# Designing a minibinder against Glr3813

The target is the Glr3813 protein from Cyanophyceae.

Target sequence: MATTRSDLTLEQFFALPEGETAFELVDGQAVAKVSPQFFHASLQRVLLQLLDGWAMDHGRLGPEWAVVLRRRGVDWVPVPDLTYVSYERLGREWDEDAPCPVPADLVVEIISPDQTSKEFEEKAGDYLQAGVGSVWVVDPRAETVTLFSPNQKTVYQNATPLAEPMTPGLSLSALQIFDRAREVRRGGSSRQ

Starting binder sequence: MIEEDVKELNKLWKEYFETGDEKYKKKLKKKFKEAEKKYGKEKLKESLFSEGSALIFFYESEFD

A model of the two together, with the target as the first chain:
């Protein structure tokens, strides 16, 4: 049945007690996040590693770093698996222990087993409409990275480098991501 | 023709995105079905995509 509960304001949302469960603000409601399982966590770690060197020269990169956006008339505070925001969008002097206060240049979302690519396509569209520059949707089962940006939806697999406009000069492929993820899951590589 | 229909769709999409008013989503669904019948899905997708708006991803998630 329809509820009479008012939508949460940002202030009310951020005032919620911290517990064992993190929350997103979605369509005015606090929605609990499910903790990632090992393959998801491994990919998140790998993506952070592969992006970090590039990001240090260009902006801020954080895993599970919430971003403050708006959609459908209310505040929306998702928590992407990775959030990258350039120093152009958020100046170097910003030093707050807080969610990202502007639309990020790039967000990365990793599909969990109970989620679908269609769910993430809709979410990617909302991110872009809210001002996020680009969205990567990483599918661990298909071993693909789908890049969503204005005028672009491209599925990358194998060694083809991602043509990502928000990360100029980065050389990265789905193969690199998923090969590295397999190494990390097995506690090391046979690099001997 | 198709450009004018796509501009109208984008306008409805922006209203839905900014307000959350379901009347805009309902109008979008109706207009998408009309445009599919008039132009075909393939040509409609091409035109939505070339506009550079996020509407194409909403369309694909809801109707494709």

All structures here are computed rather than measured, so every effect on binding is a prediction.

## The binder's first and third helices and nearby positions

The first variant changes binder Phe17 to Asn and Ser61 to Lys. Phe17 lies against target Arg71, Asp126, Gln129 and Ala130 and shares a backbone hydrogen bond with Arg72, while Ser61 touches target Glu122. Predicted binding is greatly reduced, and no reliable complex emerges. Losing the ring's broad contact is a plausible cause, though the lysine may contribute.

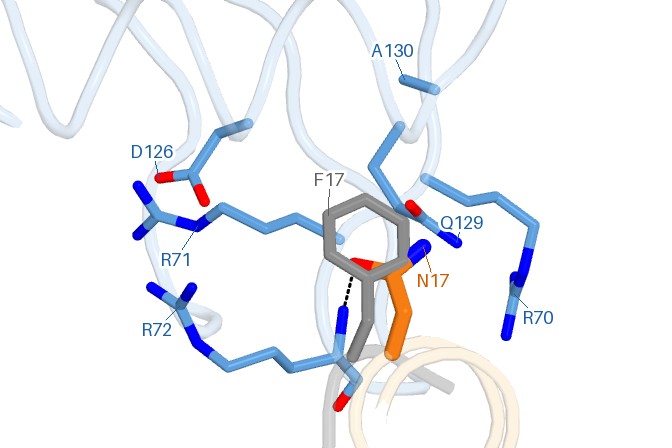
Phe17 to Asn, with the old side chain gray, the new one orange, and target residues including Arg71, Asp126 and Gln129 blue. Dashes in these pictures mark polar contacts in a single prediction; the text follows the consensus of the predictions, so the two can differ.

Gly20 to Asp alters a binder loop that grazes target Arg72 and Gly73, and Phe49 to Trp alters a third-helix ring resting on target Asn151, Gln152 and Lys153. The variant ranks far worse, with no dependable placement. The indole may be too bulky, or the loop may need glycine's flexibility.

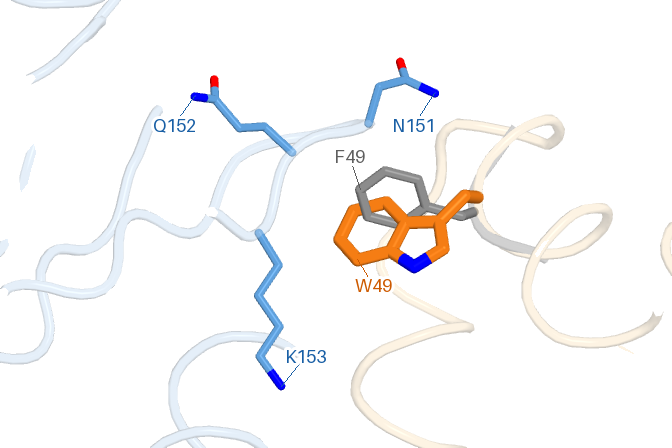
Phe49 to Trp, overlaid on the earlier pose beside target Asn151, Gln152 and Lys153.

Tyr16 to His, Thr19 to Val and Glu51 to Asn come together. Tyr16 leans on target Arg72, Thr19 skims Arg72 and Gly73, and Glu51 just reaches Asn151. The predicted effect is strongly negative. The binding geometry is uncertain, but histidine might offer the arginine a poorer packing surface.

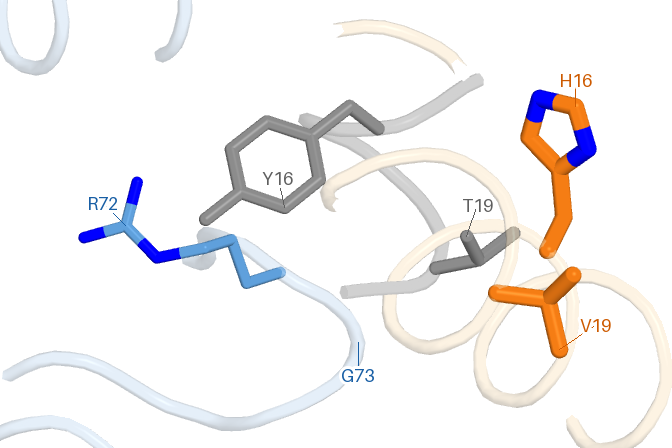
Tyr16 to His and Thr19 to Val, overlaid on the earlier pose near target Arg72 and Gly73.

Tyr16 to Phe removes the hydroxyl from the ring beside target Arg72, while Phe49 to Leu replaces the ring spanning target Asn151 through Lys153. Predicted affinity is lower. Phe16 still meets Arg72, but Leu49 loses Lys153 and the backbone hydrogen bond to Asn151, and binder Ala54 loses contact with target Gln129. Leucine's shorter reach is a likely factor.

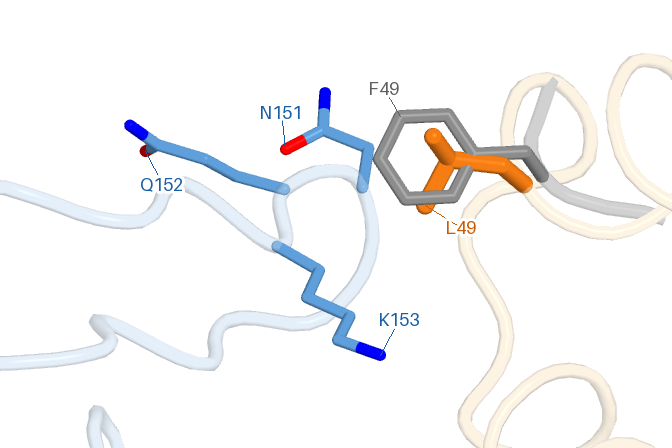
Phe49 to Leu beside target Asn151, Gln152 and Lys153.

Phe17 to Asn is now combined with Glu18 to Ala and Asp64 to Lys. Phe17 bridges target Arg71 and the helix carrying Gln129, Glu18 pairs backbones with target Gly73, and Asp64 brushes target Lys118. The combination is predicted to be very damaging and gives no trustworthy structure. The missing ring is again a suspect.

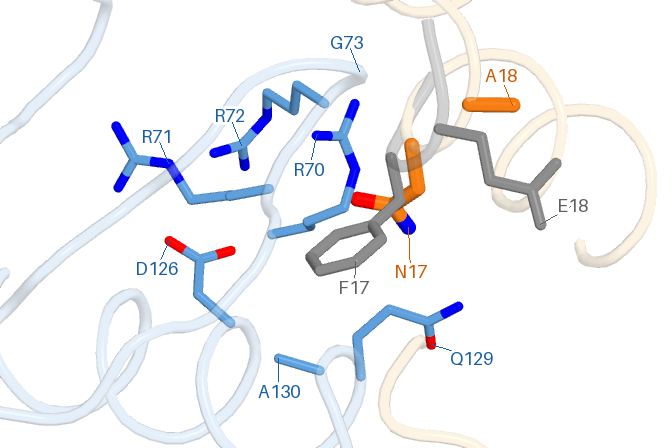
Phe17 to Asn and Glu18 to Ala near target Arg71, Gly73 and Gln129.

Glu51 to Phe and Asp64 to Lys replace two acids in faint contact with target Asn151 and Lys118, respectively. This variant ranks far worse and cannot be placed reliably. Such marginal contacts do not explain the result.

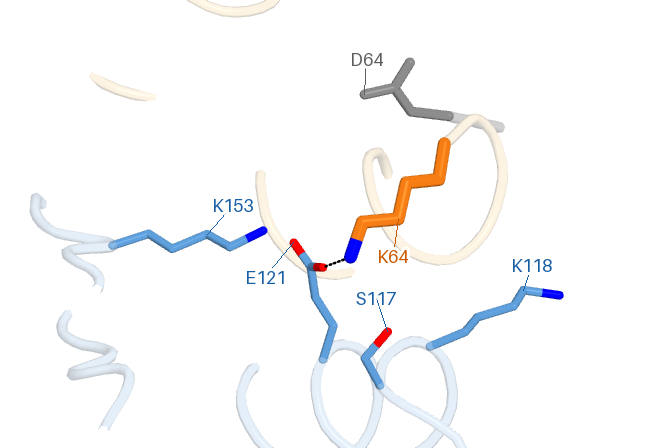
Asp64 to Lys near target Lys118, Glu121 and Lys153.

## The target's helix and neighboring strands

Glu18 to Asp, Ser50 to Ala and Phe57 to Tyr are tried together. The backbones of Glu18 and Ser50 hydrogen-bond to target Gly73 and Asn151, respectively. Phe57, on the fourth helix, nestles among target Glu121, Gly125, Leu128, Phe148 and Lys153. Predicted binding is improved, and all three replacements enter the working design. Asp18 keeps its backbone bond, and Ala50 has no steady contact. Tyr57 retains the ring's packing and adds hydrogen bonds to the backbone of target Ser149 and Gln152. Its hydroxyl probably helps by satisfying polar groups beside a partly hydrophobic pocket, although this variant does not isolate it.

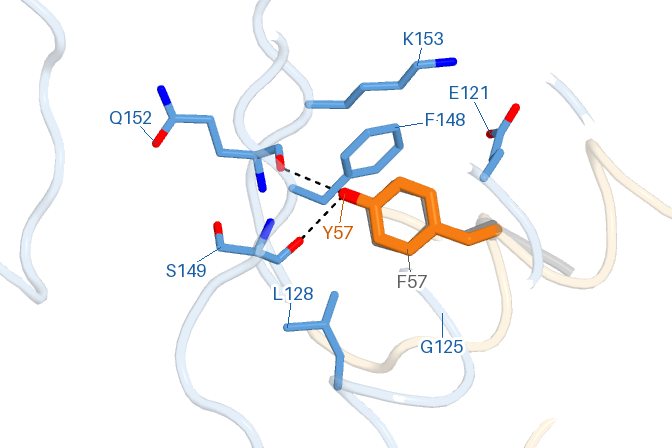
Phe57 to Tyr among target Leu128, Phe148, Ser149 and Gln152.

Asp18 to Gln changes the backbone partner of target Gly73, and Tyr57 to Asp changes the pocket residue next to target Leu128 and Phe148. Predicted affinity is much lower, with no convincing bound arrangement. Aspartate would probably leave the pocket underfilled and bring negative charge near target Glu121.

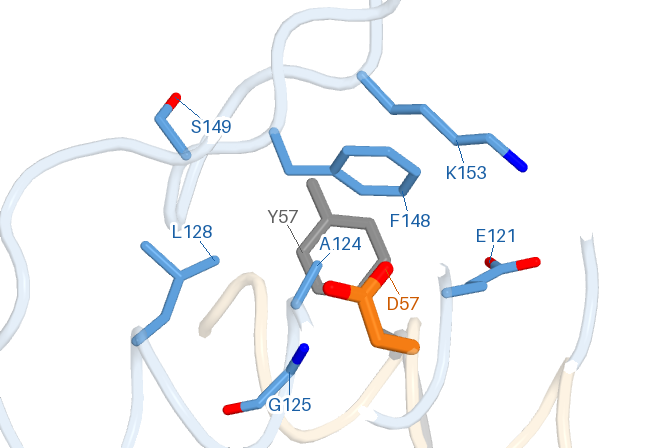
Tyr57 to Asp, overlaid on the earlier pose among target Glu121, Leu128 and Phe148.

Trp13 to Tyr is paired with Glu62 to His. Trp13, on the first helix, touches and hydrogen-bonds to target Gln129, while Glu62, on the fourth, sits near the like-charged target Glu122. The pair is predicted to be advantageous and joins the working design. Tyr13 stays against Gln129 without the hydrogen bond, and His62 both contacts and hydrogen-bonds to Glu122. Exchanging repulsion for a hydrogen bond may explain the gain, though Tyr13 could share in it.

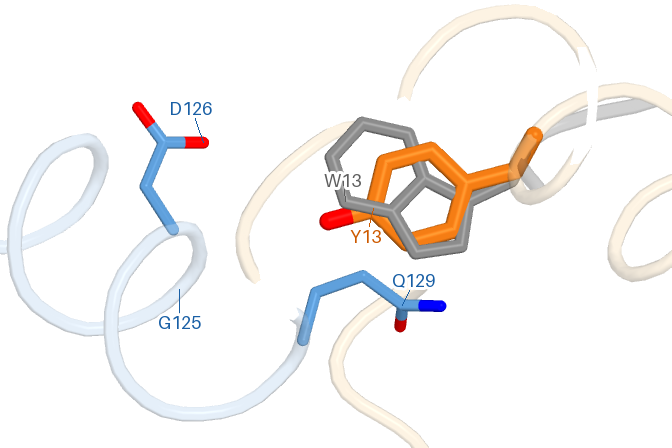
Trp13 to Tyr beside target Gly125, Asp126 and Gln129.

The next variant carries Phe17 to Asn, Tyr57 to Phe and Glu60 to Asp. Phe17 covers target Arg71, Asp126, Gln129 and Ala130, Tyr57 bonds to target Ser149 and Gln152, and Glu60 rests on target Glu121. It ranks far worse. Asn17 hydrogen-bonds to the backbone of target Arg72 and Gly73, and binder Gly20 gains a backbone bond to Arg72, but of the ring's packing partners only Gln129 remains. Phe57 loses the hydroxyl's bonds, and Asp60 stays near Glu121's charge without packing there. The new polar contacts apparently cannot offset these losses.

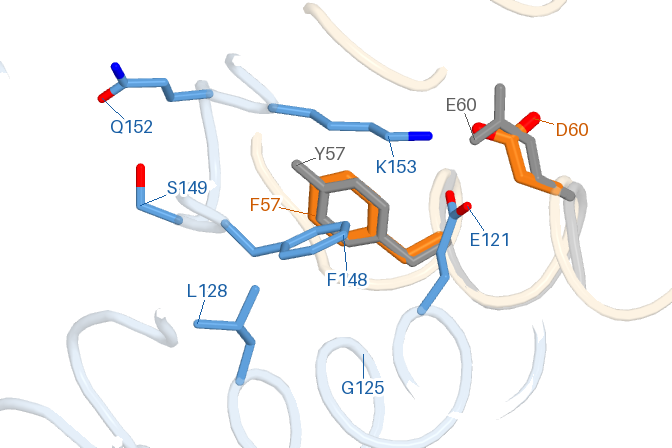
Tyr57 to Phe and Glu60 to Asp near target Glu121, Ser149 and Gln152.

Phe17 to Asn and Glu60 to Asp are then made with Tyr57 retained, again altering the ring on target Arg71 and the acid on target Glu121. The predicted effect is negative. Asn17 again trades most packing for backbone bonds, while Asp60 still touches Glu121. Binder Asp18 loses its bond to target Gly73, and Ala54 gains contact with target Leu128. The drop is smaller than in the previous variant, which supports a role for the Tyr57 hydroxyl.

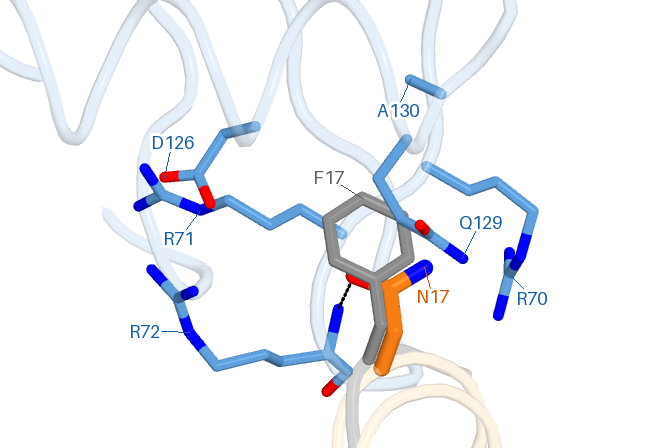
Phe17 to Asn beside target Arg71, Arg72, Asp126 and Gln129.

Asp21 to Ser changes a loop residue with no lasting target contact, and Ala54 to Lys changes a small side chain facing target Gly125 and Gln129. Predicted binding is sharply reduced. Ser21 remains unengaged, while Lys54 leaves Gly125 and lies along target Leu128, Gln129 and Pro150. A long side chain may disturb the close approach that alanine and glycine allow between helices.

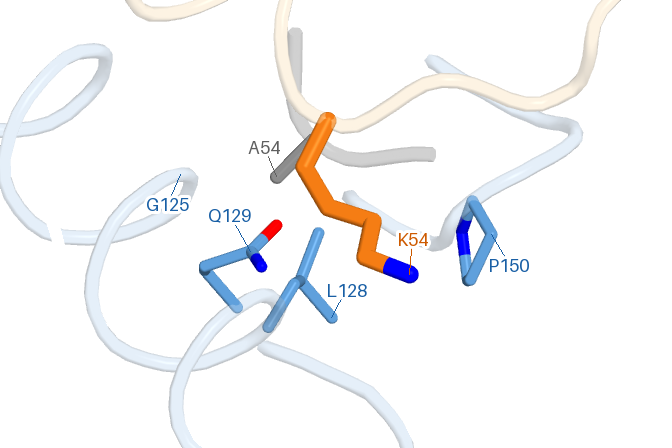
Ala54 to Lys near target Gly125, Leu128, Gln129 and Pro150.

## The target's loops and acidic edge

Tyr16 to Phe and Phe17 to Tyr move a hydroxyl from the ring on target Arg72 to the ring between target Arg71 and Asp126. The exchange is predicted to be highly damaging. Both rings keep their packing, and Tyr17 adds hydrogen bonds to the backbone of target Arg70, Gly73 and Asp126. These contacts do not account for the loss, a reminder that extra hydrogen bonds need not improve a design.

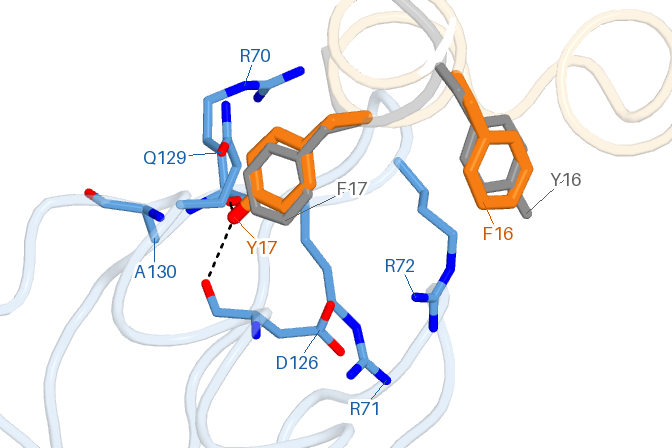
Tyr16 to Phe and Phe17 to Tyr near target Arg70, Arg72 and Asp126.

Gly20 to Gln, at the fringe of target Arg72 and Gly73, accompanies Phe49 to Ala, where the ring covers target Asn151 through Lys153. Predicted affinity is far lower, and the complex is poorly defined. A methyl group probably cannot cover that surface, and losing glycine may also strain the binder loop.

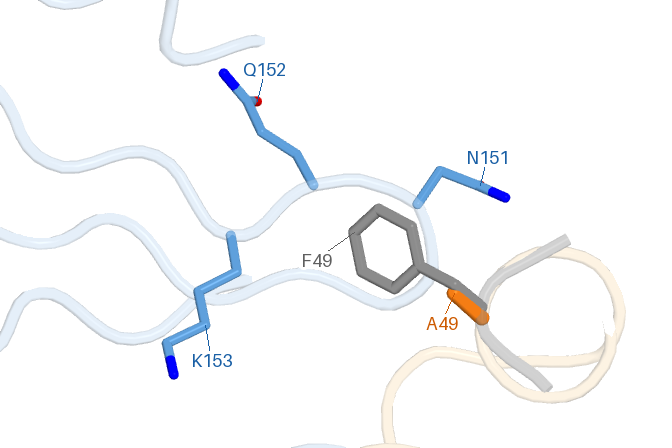
Phe49 to Ala, overlaid on the earlier pose beside target Asn151, Gln152 and Lys153.

Glu60 to Arg reverses the charge lying against target Glu121, and Asp64 to Gly removes the side chain at a position grazing target Lys118. The variant ranks far worse, with no credible docking. Arginine might be expected to attract Glu121, but it could also repel nearby target Lys153, which forms a salt bridge with Glu60 in the starting design.

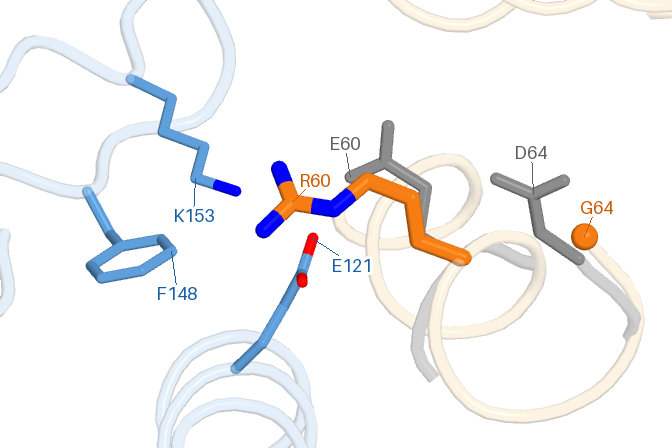
Glu60 to Arg and Asp64 to Gly, overlaid on the earlier pose near target Glu121 and Lys153.

Phe17 to Asp, Gly52 to Tyr and Glu60 to Arg span the interface. Phe17 contacts target Asp126 and its surroundings, Gly52 skims target Pro150 and Asn151, and Glu60 meets target Glu121. The predicted effect is severely negative. With no reliable structure the cause is uncertain, but Asp17 would likely sacrifice packing and put one acid beside another.

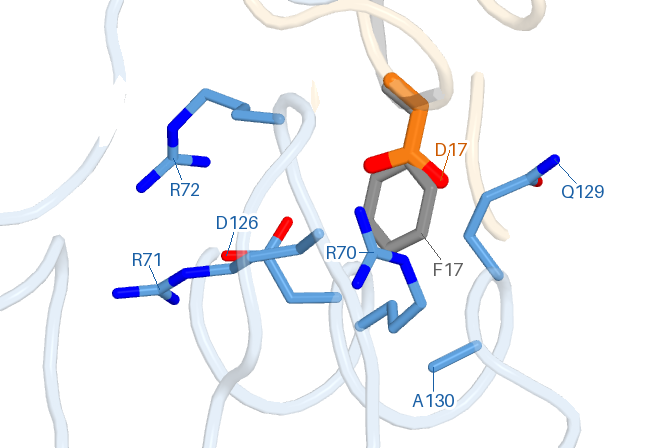
Phe17 to Asp, overlaid on the earlier pose near target Arg71, Asp126 and Gln129.

Asp21 to His and Gly52 to Val both fall in binder loops. Asp21 has no stable target partner, and Gly52 only brushes target Pro150 and Asn151. Predicted binding is heavily reduced, leaving the placement unresolved. Position 52 may need glycine's small size or backbone freedom, which would also fit the Tyr52 variant.

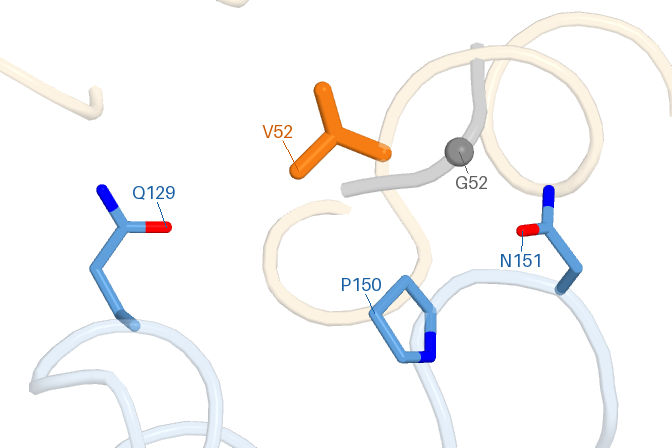
Gly52 to Val, overlaid on the earlier pose near target Gln129, Pro150 and Asn151.

Asp18 to Glu lengthens the residue whose backbone pairs with target Gly73, and His62 to Tyr enlarges the ring bonded to target Glu122. This variant ranks worse. Both new residues keep the same contacts, so these offer no clear explanation.

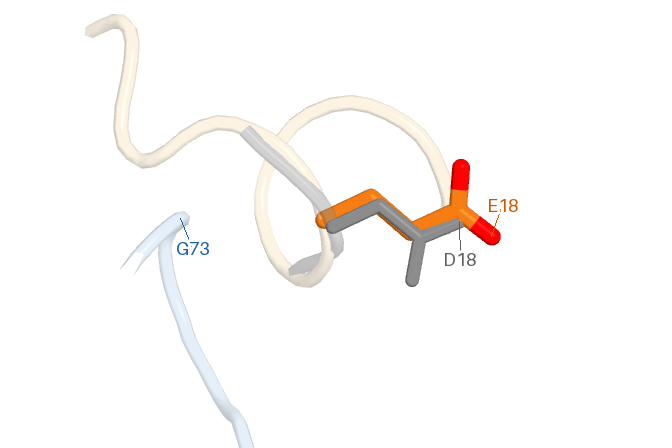
Asp18 to Glu beside target Gly73.

## The whole interface

The best design carries Trp13 to Tyr, Glu18 to Asp, Ser50 to Ala, Phe57 to Tyr and Glu62 to His. It ranks far better than the start, and its interface is predicted with confidence.

Final binder sequence: MIEEDVKELNKLYKEYFDTGDEKYKKKLKKKFKEAEKKYGKEKLKESLFAEGSALIYFYESHFD

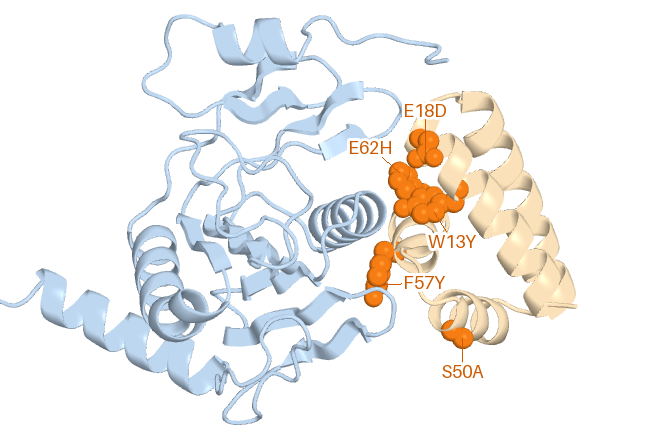
The final complex, with the target pale blue, the binder pale orange, and side chains that differ from the start as orange spheres.

The predictions favor three aromatic anchors on the binder: Phe17 between target Arg71 and the Gln129 helix, Phe49 across target Asn151 through Lys153, and Tyr57 against target Leu128 and Phe148, with its hydroxyl reaching the target backbone. Around them, Tyr13 and Tyr16 rest on target Gln129 and Arg72, and Asp18 pairs backbones with target Gly73. The predictions also lean toward a small residue at binder position 54, glycines at 20 and 52, and histidine at 62, facing target Glu122.

They disfavor small polar residues in place of the rings at 17 and 57, resizing Phe49, crowding the binder loops, and positive charge at binder positions 60, 61 or 64, despite the nearby target acids. Because every variant combines replacements, these preferences for single positions remain inferences.